The target was the acetolactate synthase small subunit from the TACK group.

Target sequence: MEGKKEDIYMISAIVEHKPGVLYSVSNMFRRRGFNIESISVGESEQPDLARMTITIKGDEDTVEQVVKQLKKLISVVKVSILDPKNTVSRELALIKVNTPDARIRSDVINYTEIFKGHVVDVAHESLIIEITGDTDKINAFIELMRPFGIREIARTGIAALPRGMRSTRME

Starting binder sequence: DDYYAKMIPADYKLLKRKQARFARLQREFAADPGSKRIKMQTIDTHFEIAAIKMKNNVPPNISVNFRVQ

A model of the two together, with the target as the first chain:
Amino acid sequence: MEGKKEDIYMISAIVEHKPGVLYSVSNMFRRRGFNIESISVGESEQPDLARMTITIKGDEDTVEQVVKQLKKLISVVKVSILDPKNTVSRELALIKVNTPDARIRSDVINYTEIFKGHVVDVAHESLIIEITGDTDKINAFIELMRPFGIREIARTGIAALPRGMRSTRME
Amino acid sequence: DDYYAKMIPADYKLLKRKQARFARLQREFAADPGSKRIKMQTIDTHFEIAAIKMKNNVPPNISVNFRVQ
Repeated sequence: MEGKKEDIYMISAIVEHKPGVLYSVSNMFRRRGFNIESISVGESEQPDLARMTITIKGDEDTVEQVVKQLKKLISVVKVSILDPKNTVSRELALIKVNTPDARIRSDVINYTEIFKGHVVDVAHESLIIEITGDTDKINAFIELMRPFGIREIARTGIAALPRGMRSTRME
Repeated sequence: DDYYAKMIPADYKLLKRKQARFARLQREFAADPGSKRIKMQTIDTHFEIAAIKMKNNVPPNISVNFRVQ
């Protein structure tokens, strides 16, 4: 139990829109063995830059090491640790759930409504549910669906931005 | 949005192969979530796909989440 003060840390990095930087990041992750929970790479508000969002399970020393190593890469323009209390984050999941009879189907639909999700496919004995939210919300919904039988899950990574006027780009 | 039509043909073929490998790796990880090897291979493939897209001016828009299953 000692040393089990691990948390999930969210890091936003702005990188040059060039393939070389991504190989460098991948090599660094391979060599260092960081415990990565999710990664996303997408467009940034600047066309010559991309935004990378990384979530890592570890302690403060771990996240500081990741930030330090990312900053050493020439094509990494900016790196920020996102404070969860001051961050908006979203993830999308599609969950295909068994609904072999009307009672189960009704229950799944009711849970979907409670979680503000959407039924996006109806088949004879299954439903596909779209749900968006933070990681805890999606995990809670998945666990609620598990007793019914989950056929498939597809999850995106996490998109995250700091709240208010703060930015991860250069000031 | 005709991003893929502008790709170098060899790069498009490579992209499709890497996307198939990425999907397979995600299924393999779901079956063996303790595997650091599969996890790292999945991360590598994720970045390879993003890099191919960036080279061809296609938005990367790719992600992976290891908290599934």

Every structure and every effect on binding described here was a computational prediction, not a measurement.

The first trial made the replacements M54Y/F66H in the binder. M54, in the second helix, rested against target H17, K18 and L22, while loop residue F66 lay on target I36 and E37 and paired its backbone with E37. The variant's affinity was estimated to be far below that of the starting design, which remained the incumbent. No reliable pose emerged; a rigid tyrosine may have fitted poorly where methionine could flex.

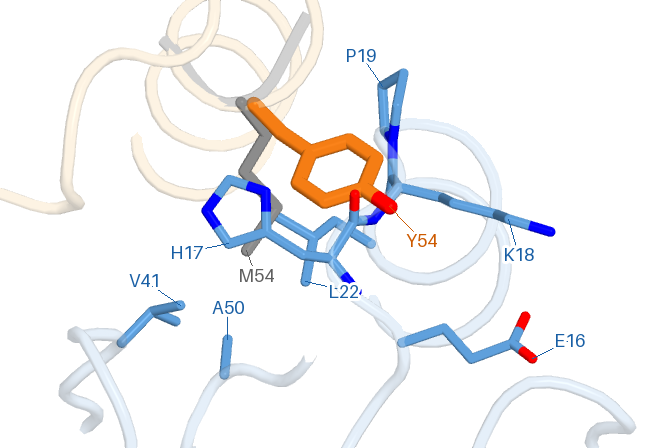
M54Y overlaid on the earlier pose near target H17, K18 and L22, with the old side chain gray, the new one orange and target residues blue. Each close-up shows one of several predicted models, with close polar atoms joined by dashes; the text goes by what most predictions agree on, which may be fewer bonds.

In D44L/S63K, the helical D44 had hydrogen-bonded to target S26 and formed a salt bridge with R30, and the strand residue S63 had touched target S40 and bonded to the G157 backbone. The predicted complex appeared much less stable than the incumbent's, and its geometry was uncertain. Leucine could supply neither polar interaction of aspartate, and lysine may have crowded the strand.

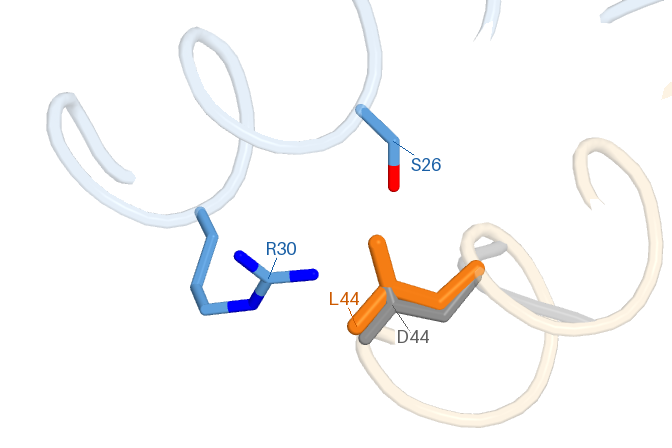
D44L overlaid on the earlier pose, with target S26 and R30.

I62K/N65H altered the binder's strand, where I62 paired backbones with target V41, and N65 contacted target S38 and hydrogen-bonded to E91. The variant was expected to fall well short of the incumbent in binding. It could not be placed with confidence, though lysine's weaker preference for strands and histidine's bulk were plausible causes.

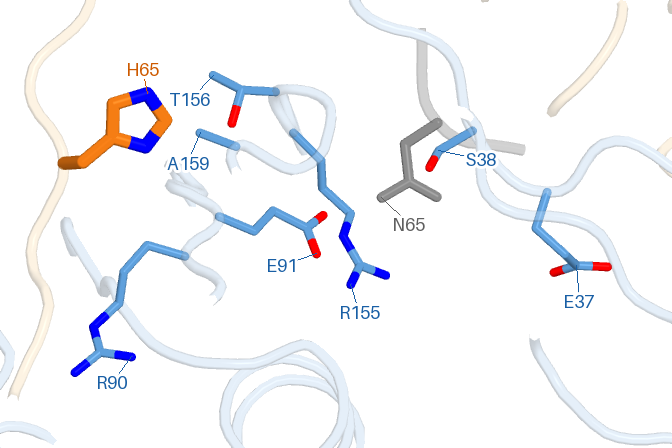
N65H overlaid on the earlier pose, with target S38, E91 and R155.

Next came F47Y/V64D. The helical F47 sat among target L22, V25, S26, F29, I39, V41 and M52, and V64 paired backbones with target I39. Against the incumbent, the predicted binding outcome was a large loss, with no dependable pose. Both replacements brought polar groups toward a hydrophobic surface, where shedding water was probably costly.

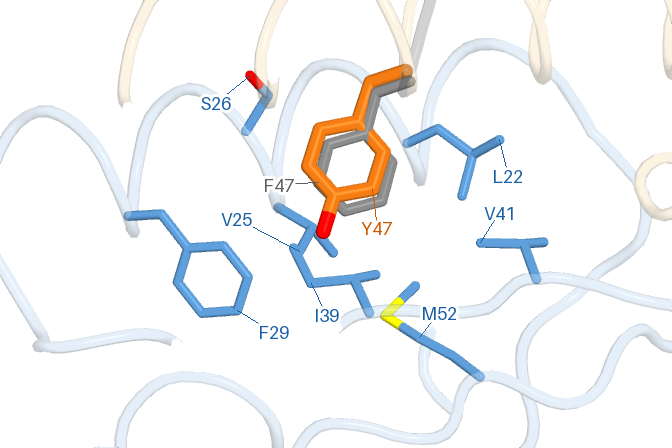
F47Y overlaid on the earlier pose, among target L22, F29, I39 and M52.

F47I/N61S changed the same pocket residue along with N61, a loop residue bonded to the backbones of target V41 and E43. The computed strength of binding shrank sharply, and the model settled on no clear arrangement. Short, branched isoleucine may have underfilled the pocket, although serine could have contributed.

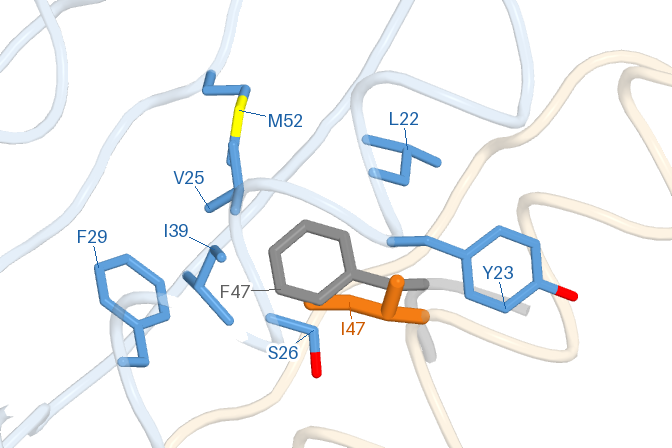
F47I with target L22, V25, F29 and I39.

S63G/V68F removed the serine side chain beside target S40 and G157 and enlarged V68, a loop residue with no persistent target contact. Affinity was estimated to be lower than the incumbent's. G63 made a backbone hydrogen bond with target T156 in place of the serine's contacts, and F68 only grazed target N139. Glycine may have loosened the strand, with little return from the added ring.

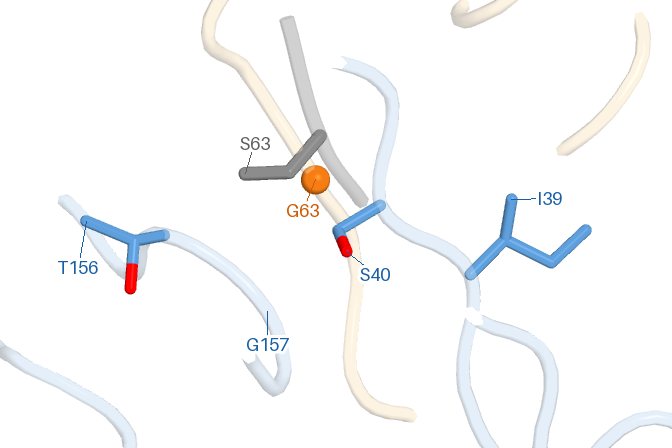
S63G with target S40, T156 and G157.

I43M/D44L replaced helical neighbours, I43 lying against target I36 and I39, and D44 engaging target S26 and R30. The modelled complex appeared far less stable than the incumbent's and lacked a trustworthy pose. This second setback involving D44L suggested that the carboxylate mattered, though the replacement was never tested alone.

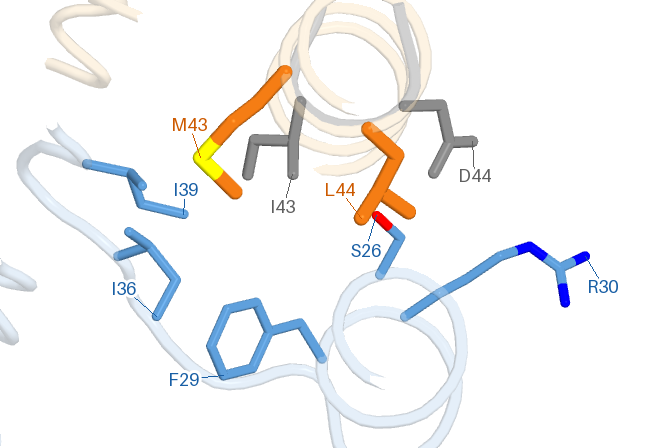
I43M/D44L with target S26, R30, I36 and I39.

In A51V/I62P, the small helical A51 had fitted against target P19 and Y23, and I62 had paired with target V41. The variant was expected to bind much more weakly than the incumbent, and its placement was unresolved. Proline lacks the amide hydrogen used in strand pairing, and valine may have been too bulky for the alanine's site.

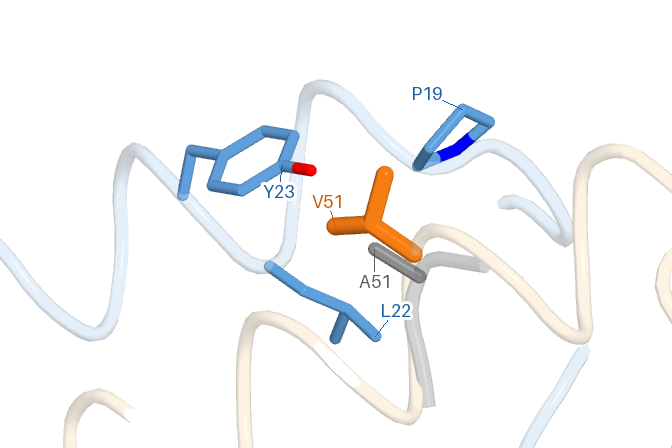
A51V overlaid on the earlier pose, with target P19, L22 and Y23.

V64A/N65L changed the strand residues that paired with target I39 and bonded to target E91, respectively. The computed outcome for binding was a heavy loss relative to the incumbent. No credible pose was found, but alanine favors strands less than valine does, and leucine could not hydrogen-bond to the glutamate.

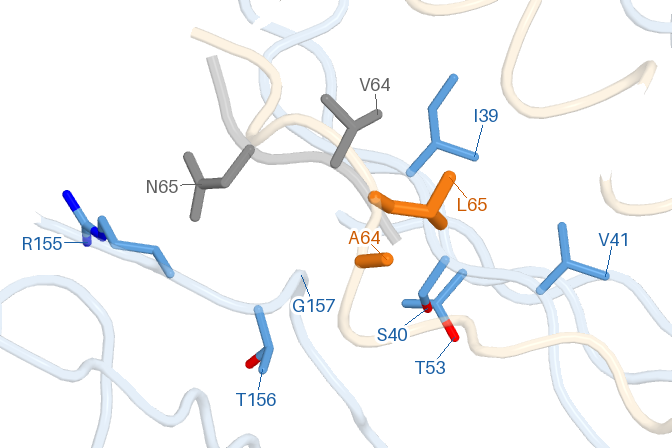
V64A/N65L overlaid on the earlier pose, with target I39, S40 and R155.

R67T/V68N addressed the binder's tail. R67 formed a salt bridge with target E37, touched T135 and bonded through its backbone to R155, whereas V68 had no lasting partner. The predicted strength of binding grew, and this variant became the incumbent. T67 hydrogen-bonded to target E37, kept the backbone bond to R155 and also lay against that residue, while N68 bonded to target E143 and R146. Small polar side chains seemed to suit this charged surface, although the two contributions could not be separated.

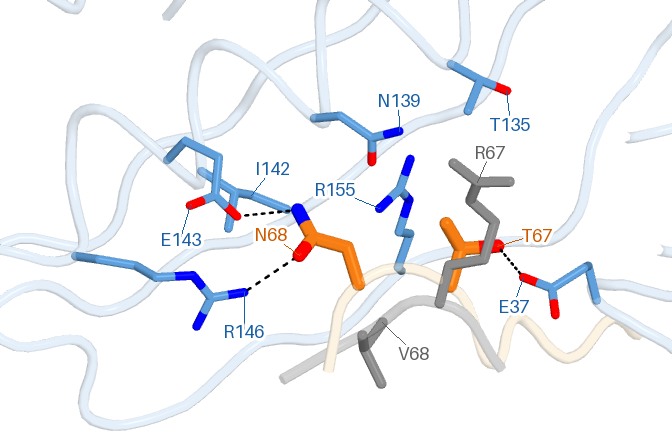
R67T/V68N with target E37, E143, R146 and R155.

V58T/N65T followed. Loop residue V58 only brushed target H17, while N65 now contacted target S38, R155 and T156, with hydrogen bonds to E91 and the T156 backbone. Affinity was estimated to be much lower than the new incumbent's. T58 remained peripheral, and T65 kept E91 but lost T156. The binder's T67 and N68 also lost hydrogen bonds to target E37, E143 and R146, suggesting that the shorter threonine at position 65 had unsettled the tail.

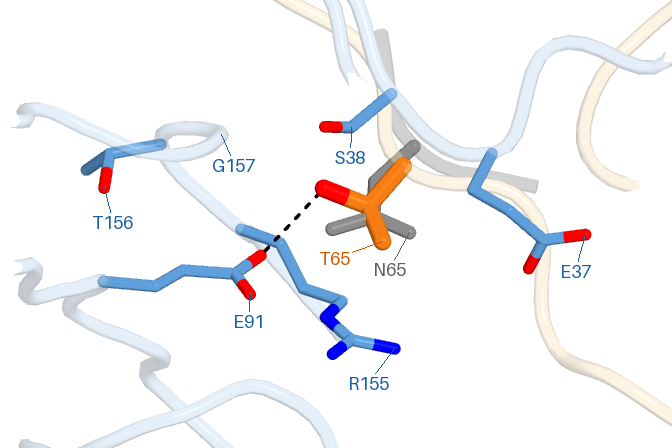
N65T with target S38, E91, R155 and T156.

R21E/I62V reversed a charge in the first helix, which had no stable target contact at that position, and trimmed the residue paired with target V41. The predicted complex appeared considerably less stable than the incumbent's. V62 kept its pairing and E21 gained no partner, yet the tail lost hydrogen bonds to target R155 and R146. The contacts at the replaced positions did not explain this result.

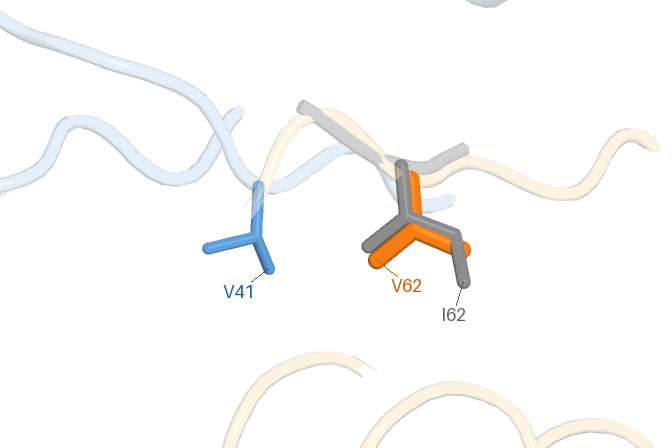
I62V with target V41.

I62R/V64I changed the strand residues paired with target V41 and I39. The variant was expected to fall far behind the incumbent in binding, and no firm pose was obtained. Arginine may have suited this nonpolar stretch as poorly as lysine appeared to, though the larger isoleucine could also have interfered.

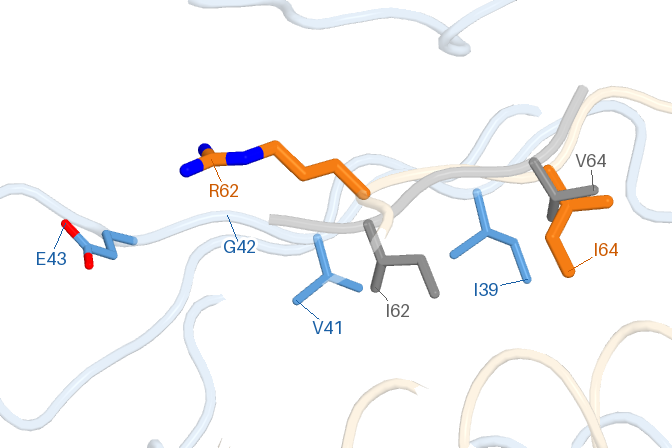
I62R/V64I with target I39, V41 and E43.

I62V/T67V involved the strand partner of target V41 and the threonine that bonded to target E37 and lay against R155. Relative to the incumbent, the predicted binding outcome was a large loss. V62 stayed paired, and V67 touched E37 but had no hydroxyl to bond with it. Binder S63, N65 and N68 lost hydrogen bonds to target G157, T156 and R146, so that hydroxyl may have helped position the whole segment.

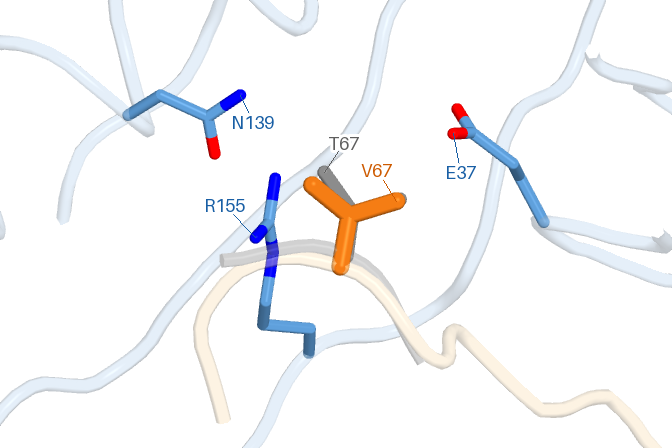
T67V with target E37, N139 and R155.

In D44E/F66L, D44 had engaged target S26 and R30, and F66 had lain against target E37 and paired with its backbone. The modelled strength of binding declined from the incumbent's. E44 retained the salt bridge but not the S26 bond, perhaps because it was too long to satisfy both. L66 kept the backbone pairing but no longer packed against E37.

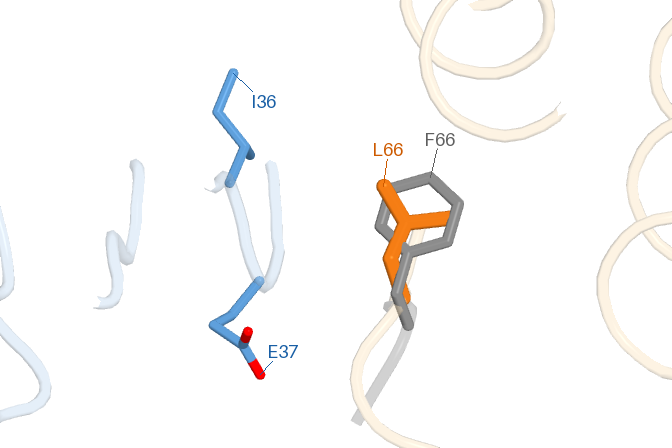
F66L with target I36 and E37.

H46F/I62V changed a helical histidine resting on target I39, together with the strand partner of target V41. Affinity was estimated to be higher than the incumbent's, and the variant took its place. F46 spread across target I39, S40 and V41, V62 kept its pairing, and binder A51 gained contact with target L22. A nonpolar ring probably covered the target's strand better than histidine had. Since I62V had also appeared in two weaker variants, H46F was the likelier source of the gain, though it was not isolated.

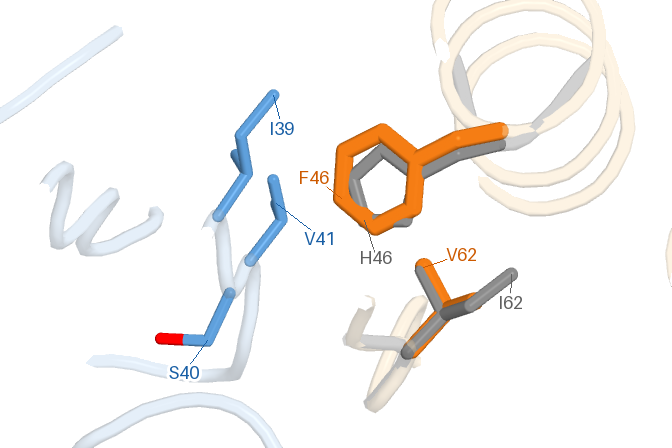
H46F/I62V with target I39, S40 and V41.

F66E/T67K placed charges where F66 had paired with and covered target E37, and where T67 had bonded to E37 and touched R155. The computed complex appeared much less stable than the incumbent's, with no well-defined pose. Glutamate may have been repelled by target E37, and lysine by target R155.

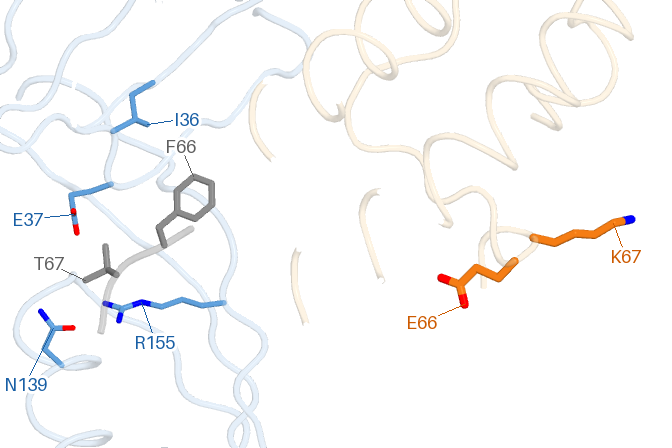
F66E/T67K overlaid on the earlier pose, with target E37 and R155.

F47M/F66R removed the ring lodged among target L22, V25, S26, F29, I39 and M52, and the ring lying on target E37. The variant was expected to trail the incumbent badly in binding and could not be positioned reliably. Flexible methionine may have filled the pocket less well, and any attraction between arginine and E37 apparently did not compensate.

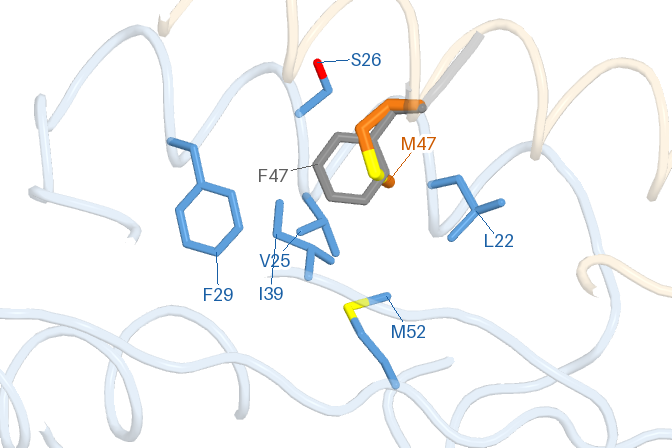
F47M overlaid on the earlier pose, among target L22, F29, I39 and M52.

F47L/S63A changed that pocket residue and the serine contacting target S40 and G157. The predicted binding outcome was a severe loss against the incumbent, again without a convincing pose. Leucine probably left part of the pocket empty, and alanine had no hydroxyl for the G157 backbone.

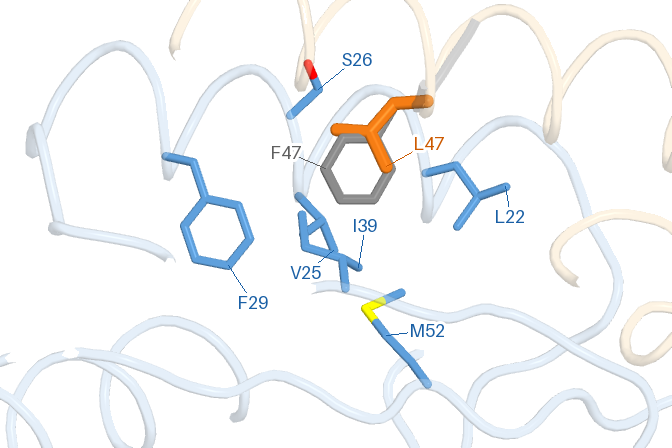
F47L overlaid on the earlier pose, among target L22, F29, I39 and M52.

The best design overall therefore carried H46F/I62V/R67T/V68N. Its interface was modelled with confidence, and it was predicted to bind far better than the starting design.

Final binder sequence: DDYYAKMIPADYKLLKRKQARFARLQREFAADPGSKRIKMQTIDTFFEIAAIKMKNNVPPNVSVNFTNQ

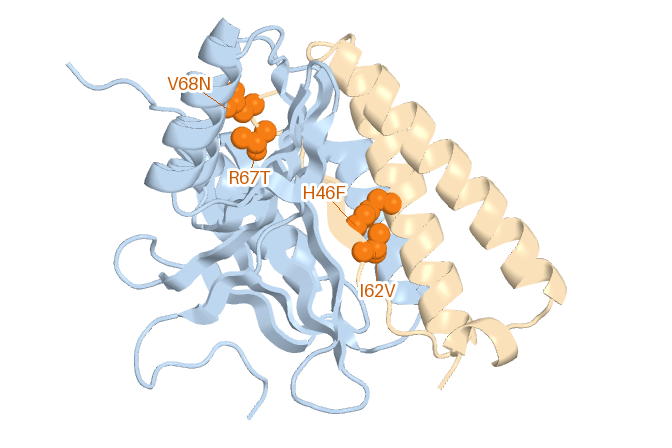
The final complex, with the target pale blue, the binder pale orange and side chains differing from the start as orange spheres.

Because replacements were always paired, the preferences at single positions remained inferences. On the binder's helix, the predictions favored F47 in the hydrophobic pocket around target L22, F29 and I39, with F46 covering target I39 to V41. Variants with tyrosine or an aliphatic residue at position 47 all fared much worse. Aspartate at 44 suited target S26 and R30 together, while a small A51 and a flexible M54 fitted near target P19 and L22.

Along the binder's strand and tail, the predictions favored backbone pairing with target V41, I39 and E37, supported by valine or isoleucine at 62, valine at 64 and phenylalanine at 66. Charges or proline in these positions were best avoided. Between and beyond them, the target appeared to want compact hydrogen-bonding side chains rather than nonpolar or long charged ones: S63 for target G157, N65 for target E91 and T156, T67 for target E37, and N68 for target E143 and R146.